# Designing a nanobody against a Chitinophagaceae response regulator

The target is a response regulator transcription factor from Chitinophagaceae, or possibly one domain of it. The nanobody's site lies in the C-terminal half of the chain and spans helices, a strand, neighbouring loops and the tail.

Target sequence: MKKVMIIEDDEAILDALSIIFTRAGYETSGFINGNFLLEGEFDIPDLFVIDKLLLGVDGLDICKYLKGLPATQHLPIIILSATPYLQEQVKRAGADGYLEKPFSNNNLLQLAEDLLNGTNRPLH

Starting nanobody: QVQLQESGGGLVQPGGSLRLSCAASGTIFEIIAMGWYRQAPGKERELVASILSSGSTKYAESVEGRFTISRDNVKNTLYLQMNSLKPEDTAMYYCRDFITRSWGQGTQVTVSS

Folding the sequences together gives this model.
Amino acid sequence: MKKVMIIEDDEAILDALSIIFTRAGYETSGFINGNFLLEGEFDIPDLFVIDKLLLGVDGLDICKYLKGLPATQHLPIIILSATPYLQEQVKRAGADGYLEKPFSNNNLLQLAEDLLNGTNRPLH
Amino acid sequence: QVQLQESGGGLVQPGGSLRLSCAASGTIFEIIAMGWYRQAPGKERELVASILSSGSTKYAESVEGRFTISRDNVKNTLYLQMNSLKPEDTAMYYCRDFITRSWGQGTQVTVSS
Repeated sequence: MKKVMIIEDDEAILDALSIIFTRAGYETSGFINGNFLLEGEFDIPDLFVIDKLLLGVDGLDICKYLKGLPATQHLPIIILSATPYLQEQVKRAGADGYLEKPFSNNNLLQLAEDLLNGTNRPLH
Repeated sequence: QVQLQESGGGLVQPGGSLRLSCAASGTIFEIIAMGWYRQAPGKERELVASILSSGSTKYAESVEGRFTISRDNVKNTLYLQMNSLKPEDTAMYYCRDFITRSWGQGTQVTVSS
């Protein structure tokens, strides 16, 4: 069972995202902020889904931080944003996927599947 | 916005090799997280290989050990090296940018004796 961590400060949106992934067969964990990631101890997911605009924190800064950690740098990160046209910023942050709000549940789930599925080939 | 153009397809005998290229251009042209997909006649488009921002790669079981995805960020070009080709690999091949969600136009690969 693949694990998805969702960081979204709007509790209604976080709950909706959690339901979407849980119904699709994922184990989900949801958080209203990413401050605990900076403290260094958390259960490592298979996928991060991070809202760009978080209270007091830019979701892209969380993305950069995770891509700088040995434990998480290889894991896929999807950025969600209500602000359009952030593809360049999202690429510079090292994210793997990006969806503008509003998006369909199917688009989110298909992107997650495309980033998670397949056999890893070890790097040397 | 990104434009993706695939090339390198063609007709090849079973056991042969091809290298596909996907050239990226436009205002948001950097290739980071990308995938190669294929679609055979009458079938759904399927992901065959992906590369993430970290450089980590994943492969469909049907192509594991035979195909290799790579990227060249200086040339803004994604590659798919296809070895030990089988008739079942016959399809239109597409690249996709996971961040812009853009598709290329496709390049045909035909494997027949």

All structures and changes in binding here are computed from predicted interfaces, not measured. Numbering runs sequentially along each chain and follows no antibody scheme. Mutations are always in the nanobody, and each mutant is built on and compared with the working design, the best so far.

## CDR2 and the target's loops

What does L52R+S56G, in CDR2, do to predicted binding?

Result: Computed binding goes down. Binder Leu52 rests against target Pro76 and Asp96. Arginine keeps Pro76 and hydrogen-bonds to the target's Leu115 backbone, but leaves Asp96. Glycine, with no side chain, gives up binder Ser56's hydrogen bond to target His74. Binder Thr57 also loses its backbone bond with target Arg121, suggesting that the loop sits less snugly.

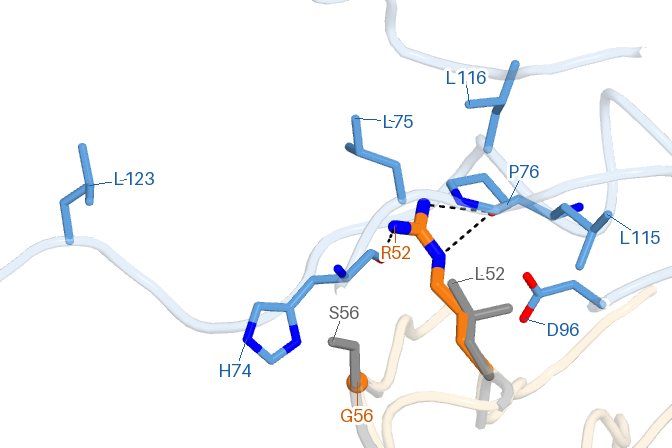
L52R+S56G near target His74, Pro76, Asp96 and Leu115, with old side chains gray, new ones orange and target residues blue. Here and below, any dashes link polar atoms that lie close in one sampled model; a bond that most other predictions lack is treated as absent in the text.

How does another CDR2 pair, S53N+Y59R, compare?

Result: The mutant underperforms in silico. Binder Ser53 uses its hydroxyl to bond with target Lys67, Asp96 and the Gly94 backbone, and asparagine reproduces none of this. Binder Arg59 keeps its backbone bond to target Thr119 but puts a positive charge beside target Arg121. Repulsion may explain why binder Thr57, Phe67 and Thr68 lose their hydrogen bonds to that arginine.

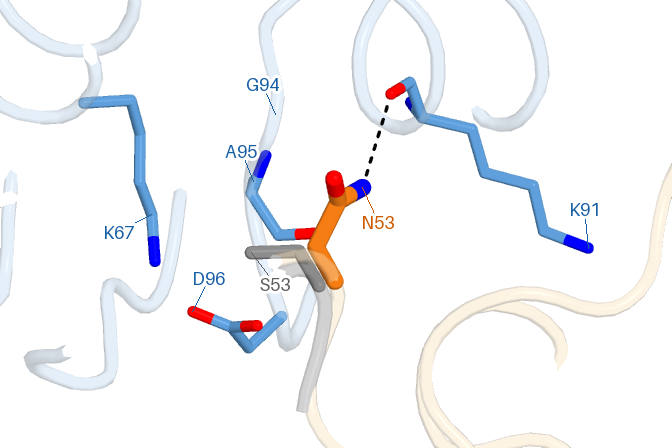
S53N beside target Lys67, Gly94 and Asp96.

## The CDRs around target Lys91 and Asp96

What follows from F29I+G55D+I99E, one mutation in each CDR?

Result: The modelled interface deteriorates sharply, and no reliable complex emerges. Binder Phe29 and Gly55 only graze the target, whereas Ile99 nestles among target Gln87, Val90, Lys91, Asp96, Gly97 and Tyr98. Burying a carboxylate there, near another acid, is the likeliest problem, although it is not tested alone.

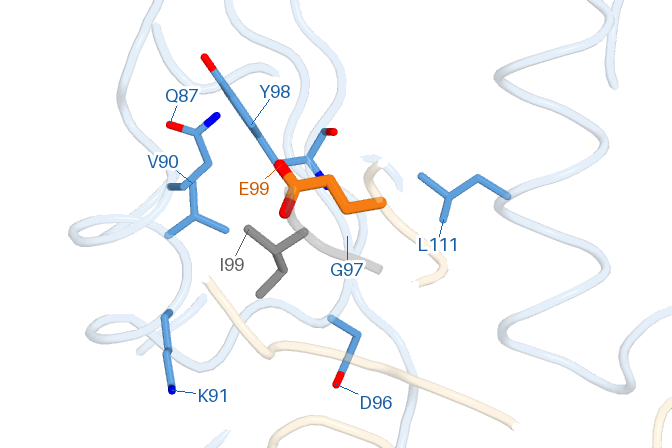
I99E among target Gln87, Val90, Lys91, Asp96 and Tyr98.

Does exchanging isomers in CDR1 and CDR2, with I32L+L52I, matter?

Result: The exchange is expected to reduce affinity. Binder residue 32 still meets target Lys91, and residue 52 still meets Pro76 and Asp96. The losses lie further along CDR2, where Thr57 releases target Arg121 and Lys58 drops its bond to the target's Leu116 backbone. Altered branching may nudge the loop, but the mutated residues' own contacts do not explain the result.

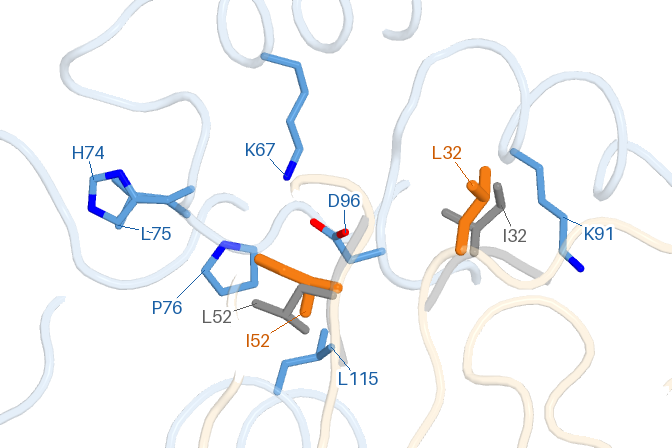
I32L+L52I near target Pro76, Lys91 and Asp96.

How does S50N+S56L+D97W, in CDR2 and CDR3, fare?

Result: It is predicted to bind much worse, with no dependable placement on the target. Tryptophan cannot form binder Asp97's salt bridge with target Lys91, and leucine cannot make Ser56's hydrogen bond to target His74. Asparagine adds bulk where binder Ser50 skims target Asp114. Lost polar pairing and crowding could both contribute.

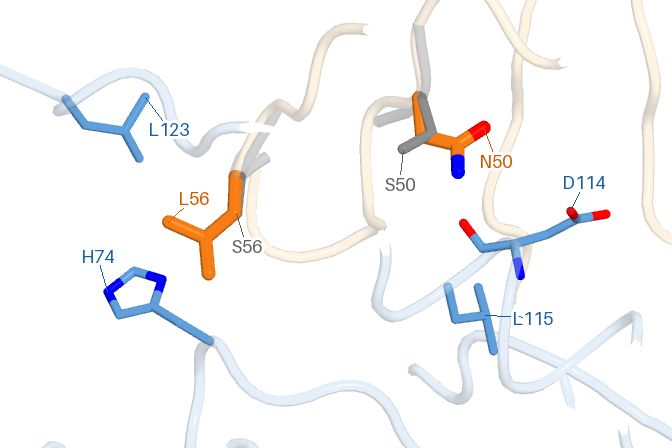
S50N+S56L near target His74 and Asp114, with the mutant laid onto the earlier design's pose.

What about F29S+S56T, in CDR1 and CDR2?

Result: Computed binding goes up, and this becomes the working design. Binder Ser29, like the phenylalanine, only brushes target Lys91, but neighbouring Ile28 gains a backbone hydrogen bond to it. Removing the ring may let CDR1 settle. Binder Thr56 lies loosely by target His74 and Asn120, so the earlier hydrogen bond to His74 appears dispensable.

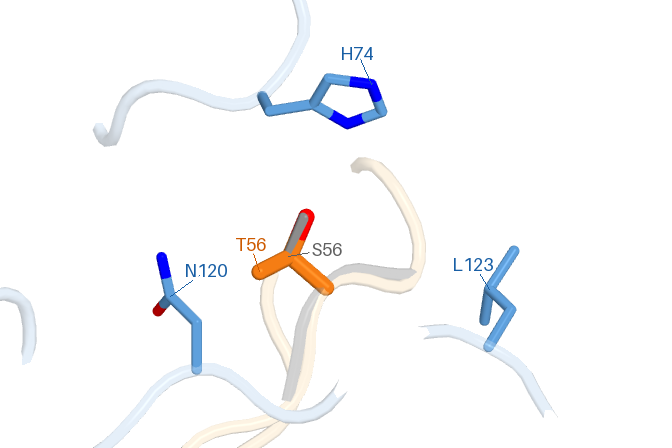
S56T beside target His74, Asn120 and Leu123.

## CDR3 and the target's strand and helices

What happens with T57F in CDR2 and F98P+R101W in CDR3?

Result: The mutant underperforms badly in silico, and its position on the target is uncertain. Binder Phe98 covers target Leu111, Asp114 and Leu115, and proline removes that ring while constraining the backbone. Aromatic bulk also replaces binder Thr57, which pairs with target Arg121, and Arg101, which reaches target Leu99 and Asn107. Uncovering the leucines is one plausible cost.

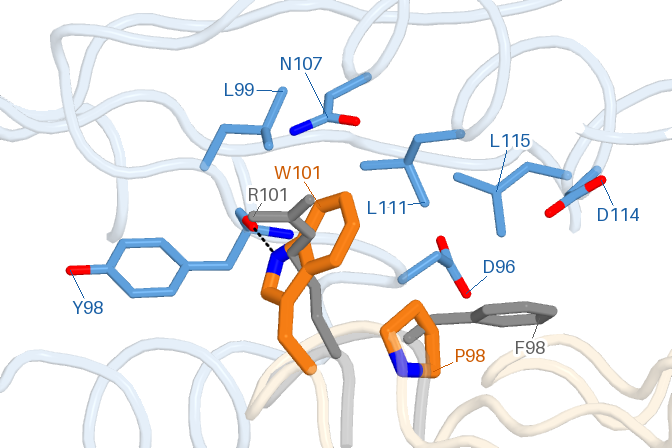
F98P+R101W near target Leu99, Asn107, Leu111 and Leu115.

How does I31P+R101N, in CDR1 and CDR3, change the prediction?

Result: The modelled interface improves, and both mutations join the working design. Binder Asn101 trades arginine's contacts with target Leu99 and Asn107 for a hydrogen bond to the target's Tyr98 backbone. A short amide may suit this strand, and binder Ile99 now also reaches target Ala95. Binder residue 31 has no lasting contact before or after, so any benefit from proline is probably through loop shape.

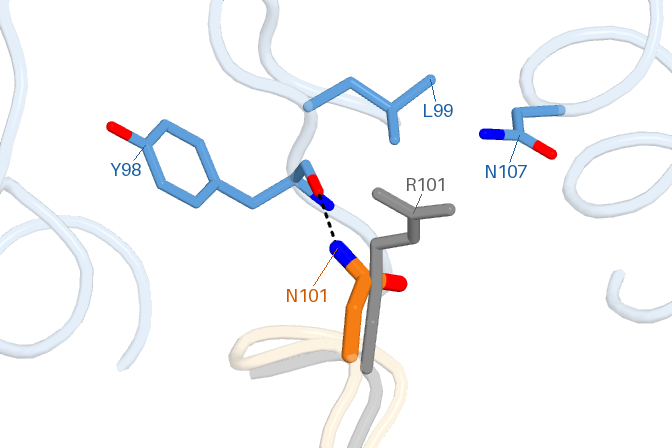
R101N beside target Tyr98, Leu99 and Asn107.

What if T56S+N101R restores the starting residues at those CDR2 and CDR3 positions?

Result: Computed binding goes down steeply. Binder Arg101 returns to target Leu99 and forfeits the bond to Tyr98, while Ser56 only grazes target His74. In CDR1, Ile28 and Glu30 lose their backbone bonds to target Lys91. Ser29 and Pro31 are still present, so Thr56, Asn101 or both matter in this setting.

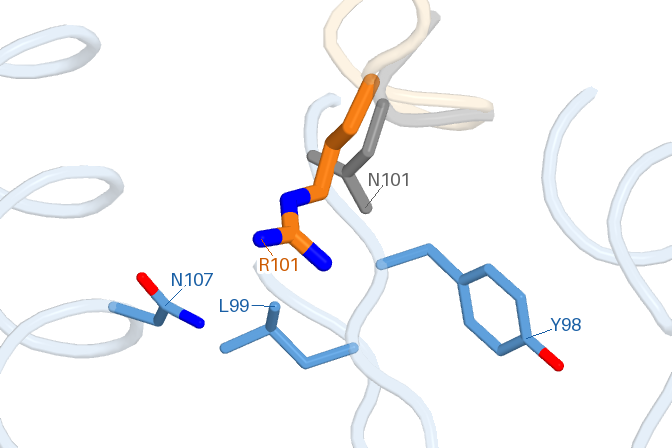
N101R beside target Tyr98, Leu99 and Asn107.

What is predicted for S53R+F98L, in CDR2 and CDR3?

Result: The mutant is expected to reduce affinity greatly, and it yields no trustworthy pose. Arginine replaces binder Ser53's hydroxyl with a long positive side chain near target Lys67, which may repel it. At binder position 98, leucine stays hydrophobic but offers target Leu111 and Leu115 less surface than phenylalanine.

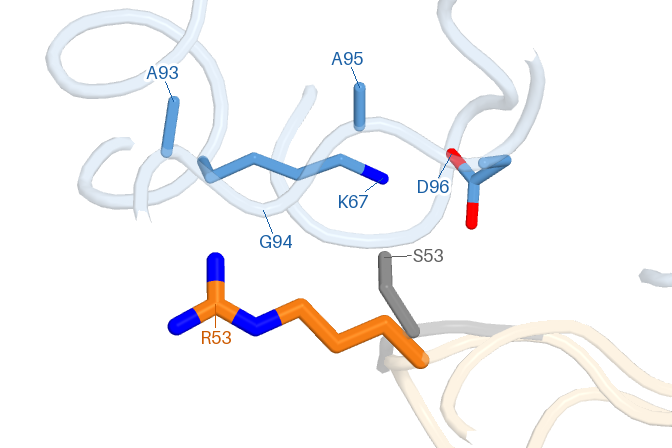
S53R beside target Lys67, Gly94 and Asp96.

And L52Y in CDR2, combined with I99T+T100K in CDR3?

Result: Predicted binding is far worse, with no settled binding mode. Threonine makes binder residue 99 smaller and more polar where it meets target Val90 and Tyr98. Tyrosine may crowd target Pro76 and Asp96. Lysine replaces binder Thr100, which lies against target Gln87, adding positive charge near the helix that bears Lys91. Their separate effects are unknown.

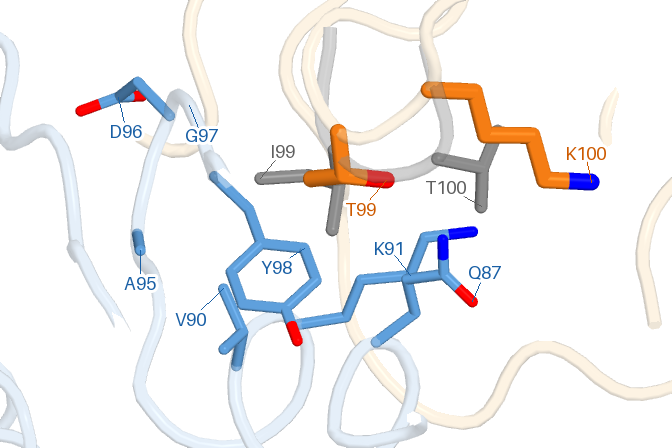
I99T+T100K near target Gln87, Val90, Lys91 and Tyr98.

## CDR1 on the helix, CDR2 along the loops and tail

How does I28S+L52E, in CDR1 and CDR2, perform?

Result: The modelled interface deteriorates markedly. Binder Glu52 keeps target Pro76 but brings its negative charge close to Asp96, a likely source of repulsion. Binder Ser28 hydrogen-bonds to target Glu88, yet gives up isoleucine's packing along Gln87, Glu88 and Lys91. The backbone bonds from binder residues 28 and 30 to target Lys91 also go.

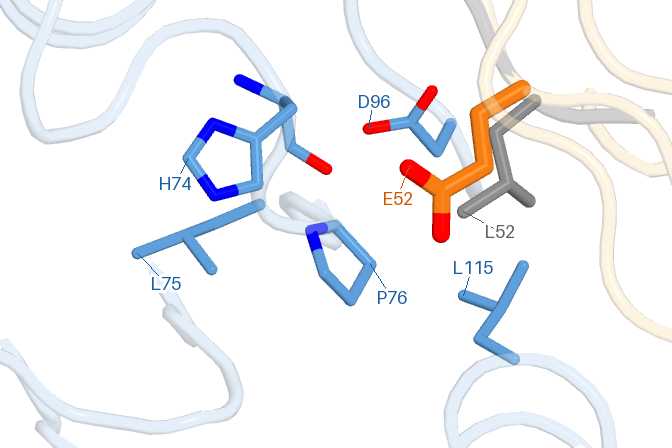
L52E beside target Pro76 and Asp96.

What changes when the pair is I28S+T56S instead?

Result: This mutant underperforms the working design in silico. Binder Ser28 again bonds to target Glu88, and the same backbone bonds to Lys91 disappear. New hydrogen bonds from binder Thr27 to target Glu88 and Lys91 apparently do not compensate, and binder Ser56 remains peripheral. The smaller drop is consistent with Glu52 adding a penalty in the previous mutant.

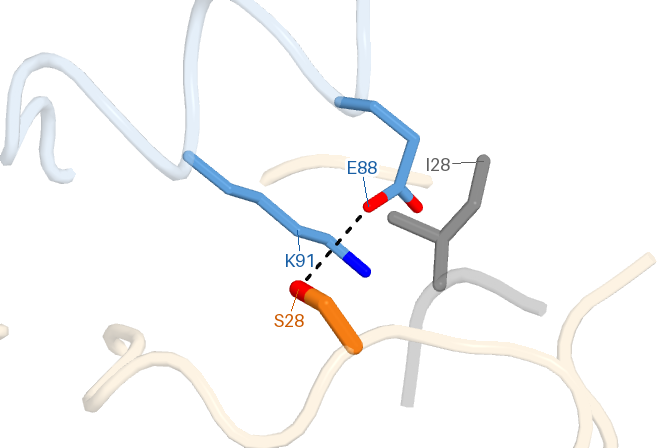
I28S beside target Glu88 and Lys91, with the old binder laid onto the new pose.

What does E30P+S53R+I99V do across the CDRs?

Result: Computed binding goes down a long way. Binder Pro30 loses the backbone bond to target Lys91, and Arg53 lacks serine's side-chain bonds to target Lys67, Gly94 and Asp96. Binder Val99, one carbon shorter than isoleucine, no longer reaches target Ala95, Asp96 or Gly97. Binder Ile28 and Ile32 also lose contacts with the helix, so the damage seems widespread.

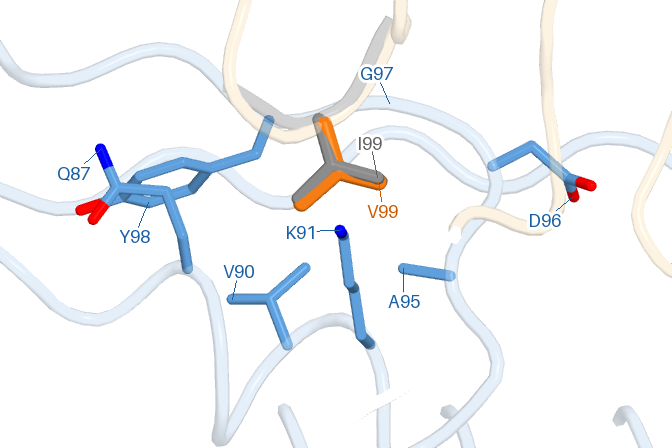
I99V among target Val90, Lys91, Ala95, Asp96, Gly97 and Tyr98.

How does I28S+S53Y+R96H, also spanning the CDRs, compare?

Result: It outperforms the working design in silico and replaces it. Binder Tyr53 lies against target Lys67 and Gly94 and keeps its backbone bond to Asp96. Ring packing may make up for serine's hydrogen bonds in a way that asparagine and arginine do not. This time binder Ser28 bonds to the target's Glu88 backbone while preserving the backbone bond to Lys91, so its effect seems to depend on context. Binder His96 gives up arginine's salt bridge with target Asp114. No mutation can take the credit alone.

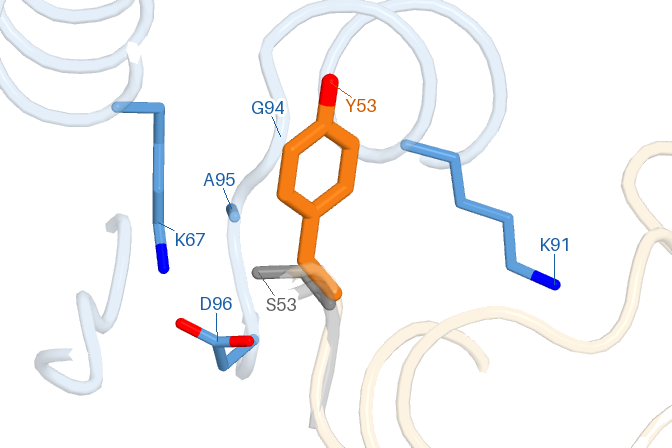
S53Y beside target Lys67, Gly94 and Asp96.

What is the effect of S28Y+E30D in CDR1 with L52P in CDR2?

Result: The mutant is predicted to bind much worse. Binder Tyr28 and Asp30 keep their backbone bonds to target Lys91, though serine's bond to Glu88 goes. Binder Pro52 scarcely reaches target Asp96, and Lys58 loses its hold on target Leu115, Gly118 and Asn120. Proline may be reshaping CDR2.

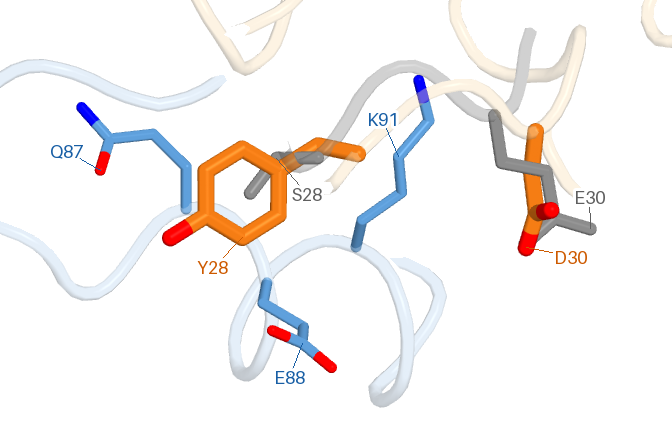
S28Y+E30D beside target Gln87, Glu88 and Lys91.

How does the CDR2 pair S54M+K58W fare?

Result: It is expected to reduce affinity. Binder Lys58 hydrogen-bonds to the backbone of target Leu115 and Leu116, at a helix end where exposed carbonyls suit a positive amine. Tryptophan shifts to target Asn117 and Gly118, and binder Thr57 and Tyr59 lose their backbone pairing with the target's tail. Binder Met54 gains packing against target Gln73, apparently too little to compensate.

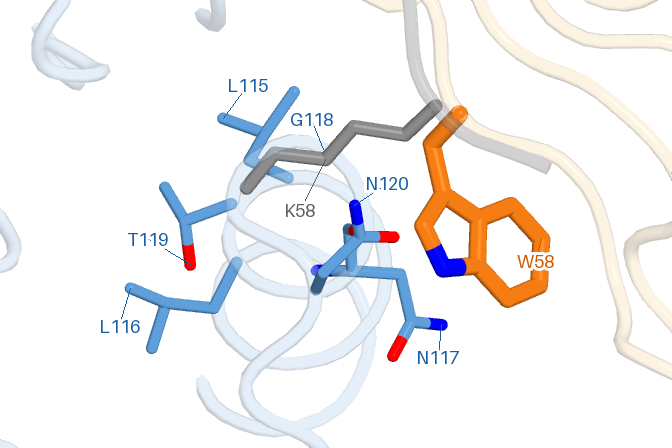
K58W beside target Leu115, Leu116, Asn117 and Gly118.

## What this target wants from a binder

The best design carries I28S+F29S+I31P+S53Y+S56T+R96H+R101N and is predicted to bind far better than the starting nanobody, with a confidently modelled interface.

Final nanobody: QVQLQESGGGLVQPGGSLRLSCAASGTSSEPIAMGWYRQAPGKERELVASILYSGTTKYAESVEGRFTISRDNVKNTLYLQMNSLKPEDTAMYYCHDFITNSWGQGTQVTVSS

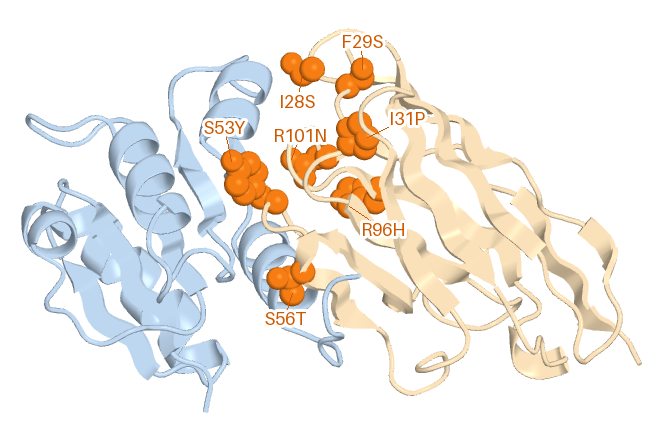
The final complex, with the target pale blue, the binder pale orange and side chains that differ from the start shown as orange spheres.

The predictions favor a hydrophobic CDR3 centre, with binder Phe98 over target Leu111 and Leu115, and Ile99 against target Val90, Lys91 and Tyr98. Around it, they favor a short amide at binder position 101 for the target's strand, and Asp97 and the CDR1 backbone holding target Lys91. In CDR2, they favor Leu52 against target Asp96, Tyr53 against Lys67, and Lys58 at the helix end, flanked by backbone pairing with target Thr119 and Arg121. Framework residues Tyr37 and Leu47, never varied, meet target Asp114.

The predictions disfavor acids near target Asp96, arginines near target Lys67 or Arg121, smaller side chains at binder positions 98 and 99, and proline at binder positions 30, 52 and 98. Because every mutant combines mutations, these preferences are inferences about combinations, and they remain untested by experiment.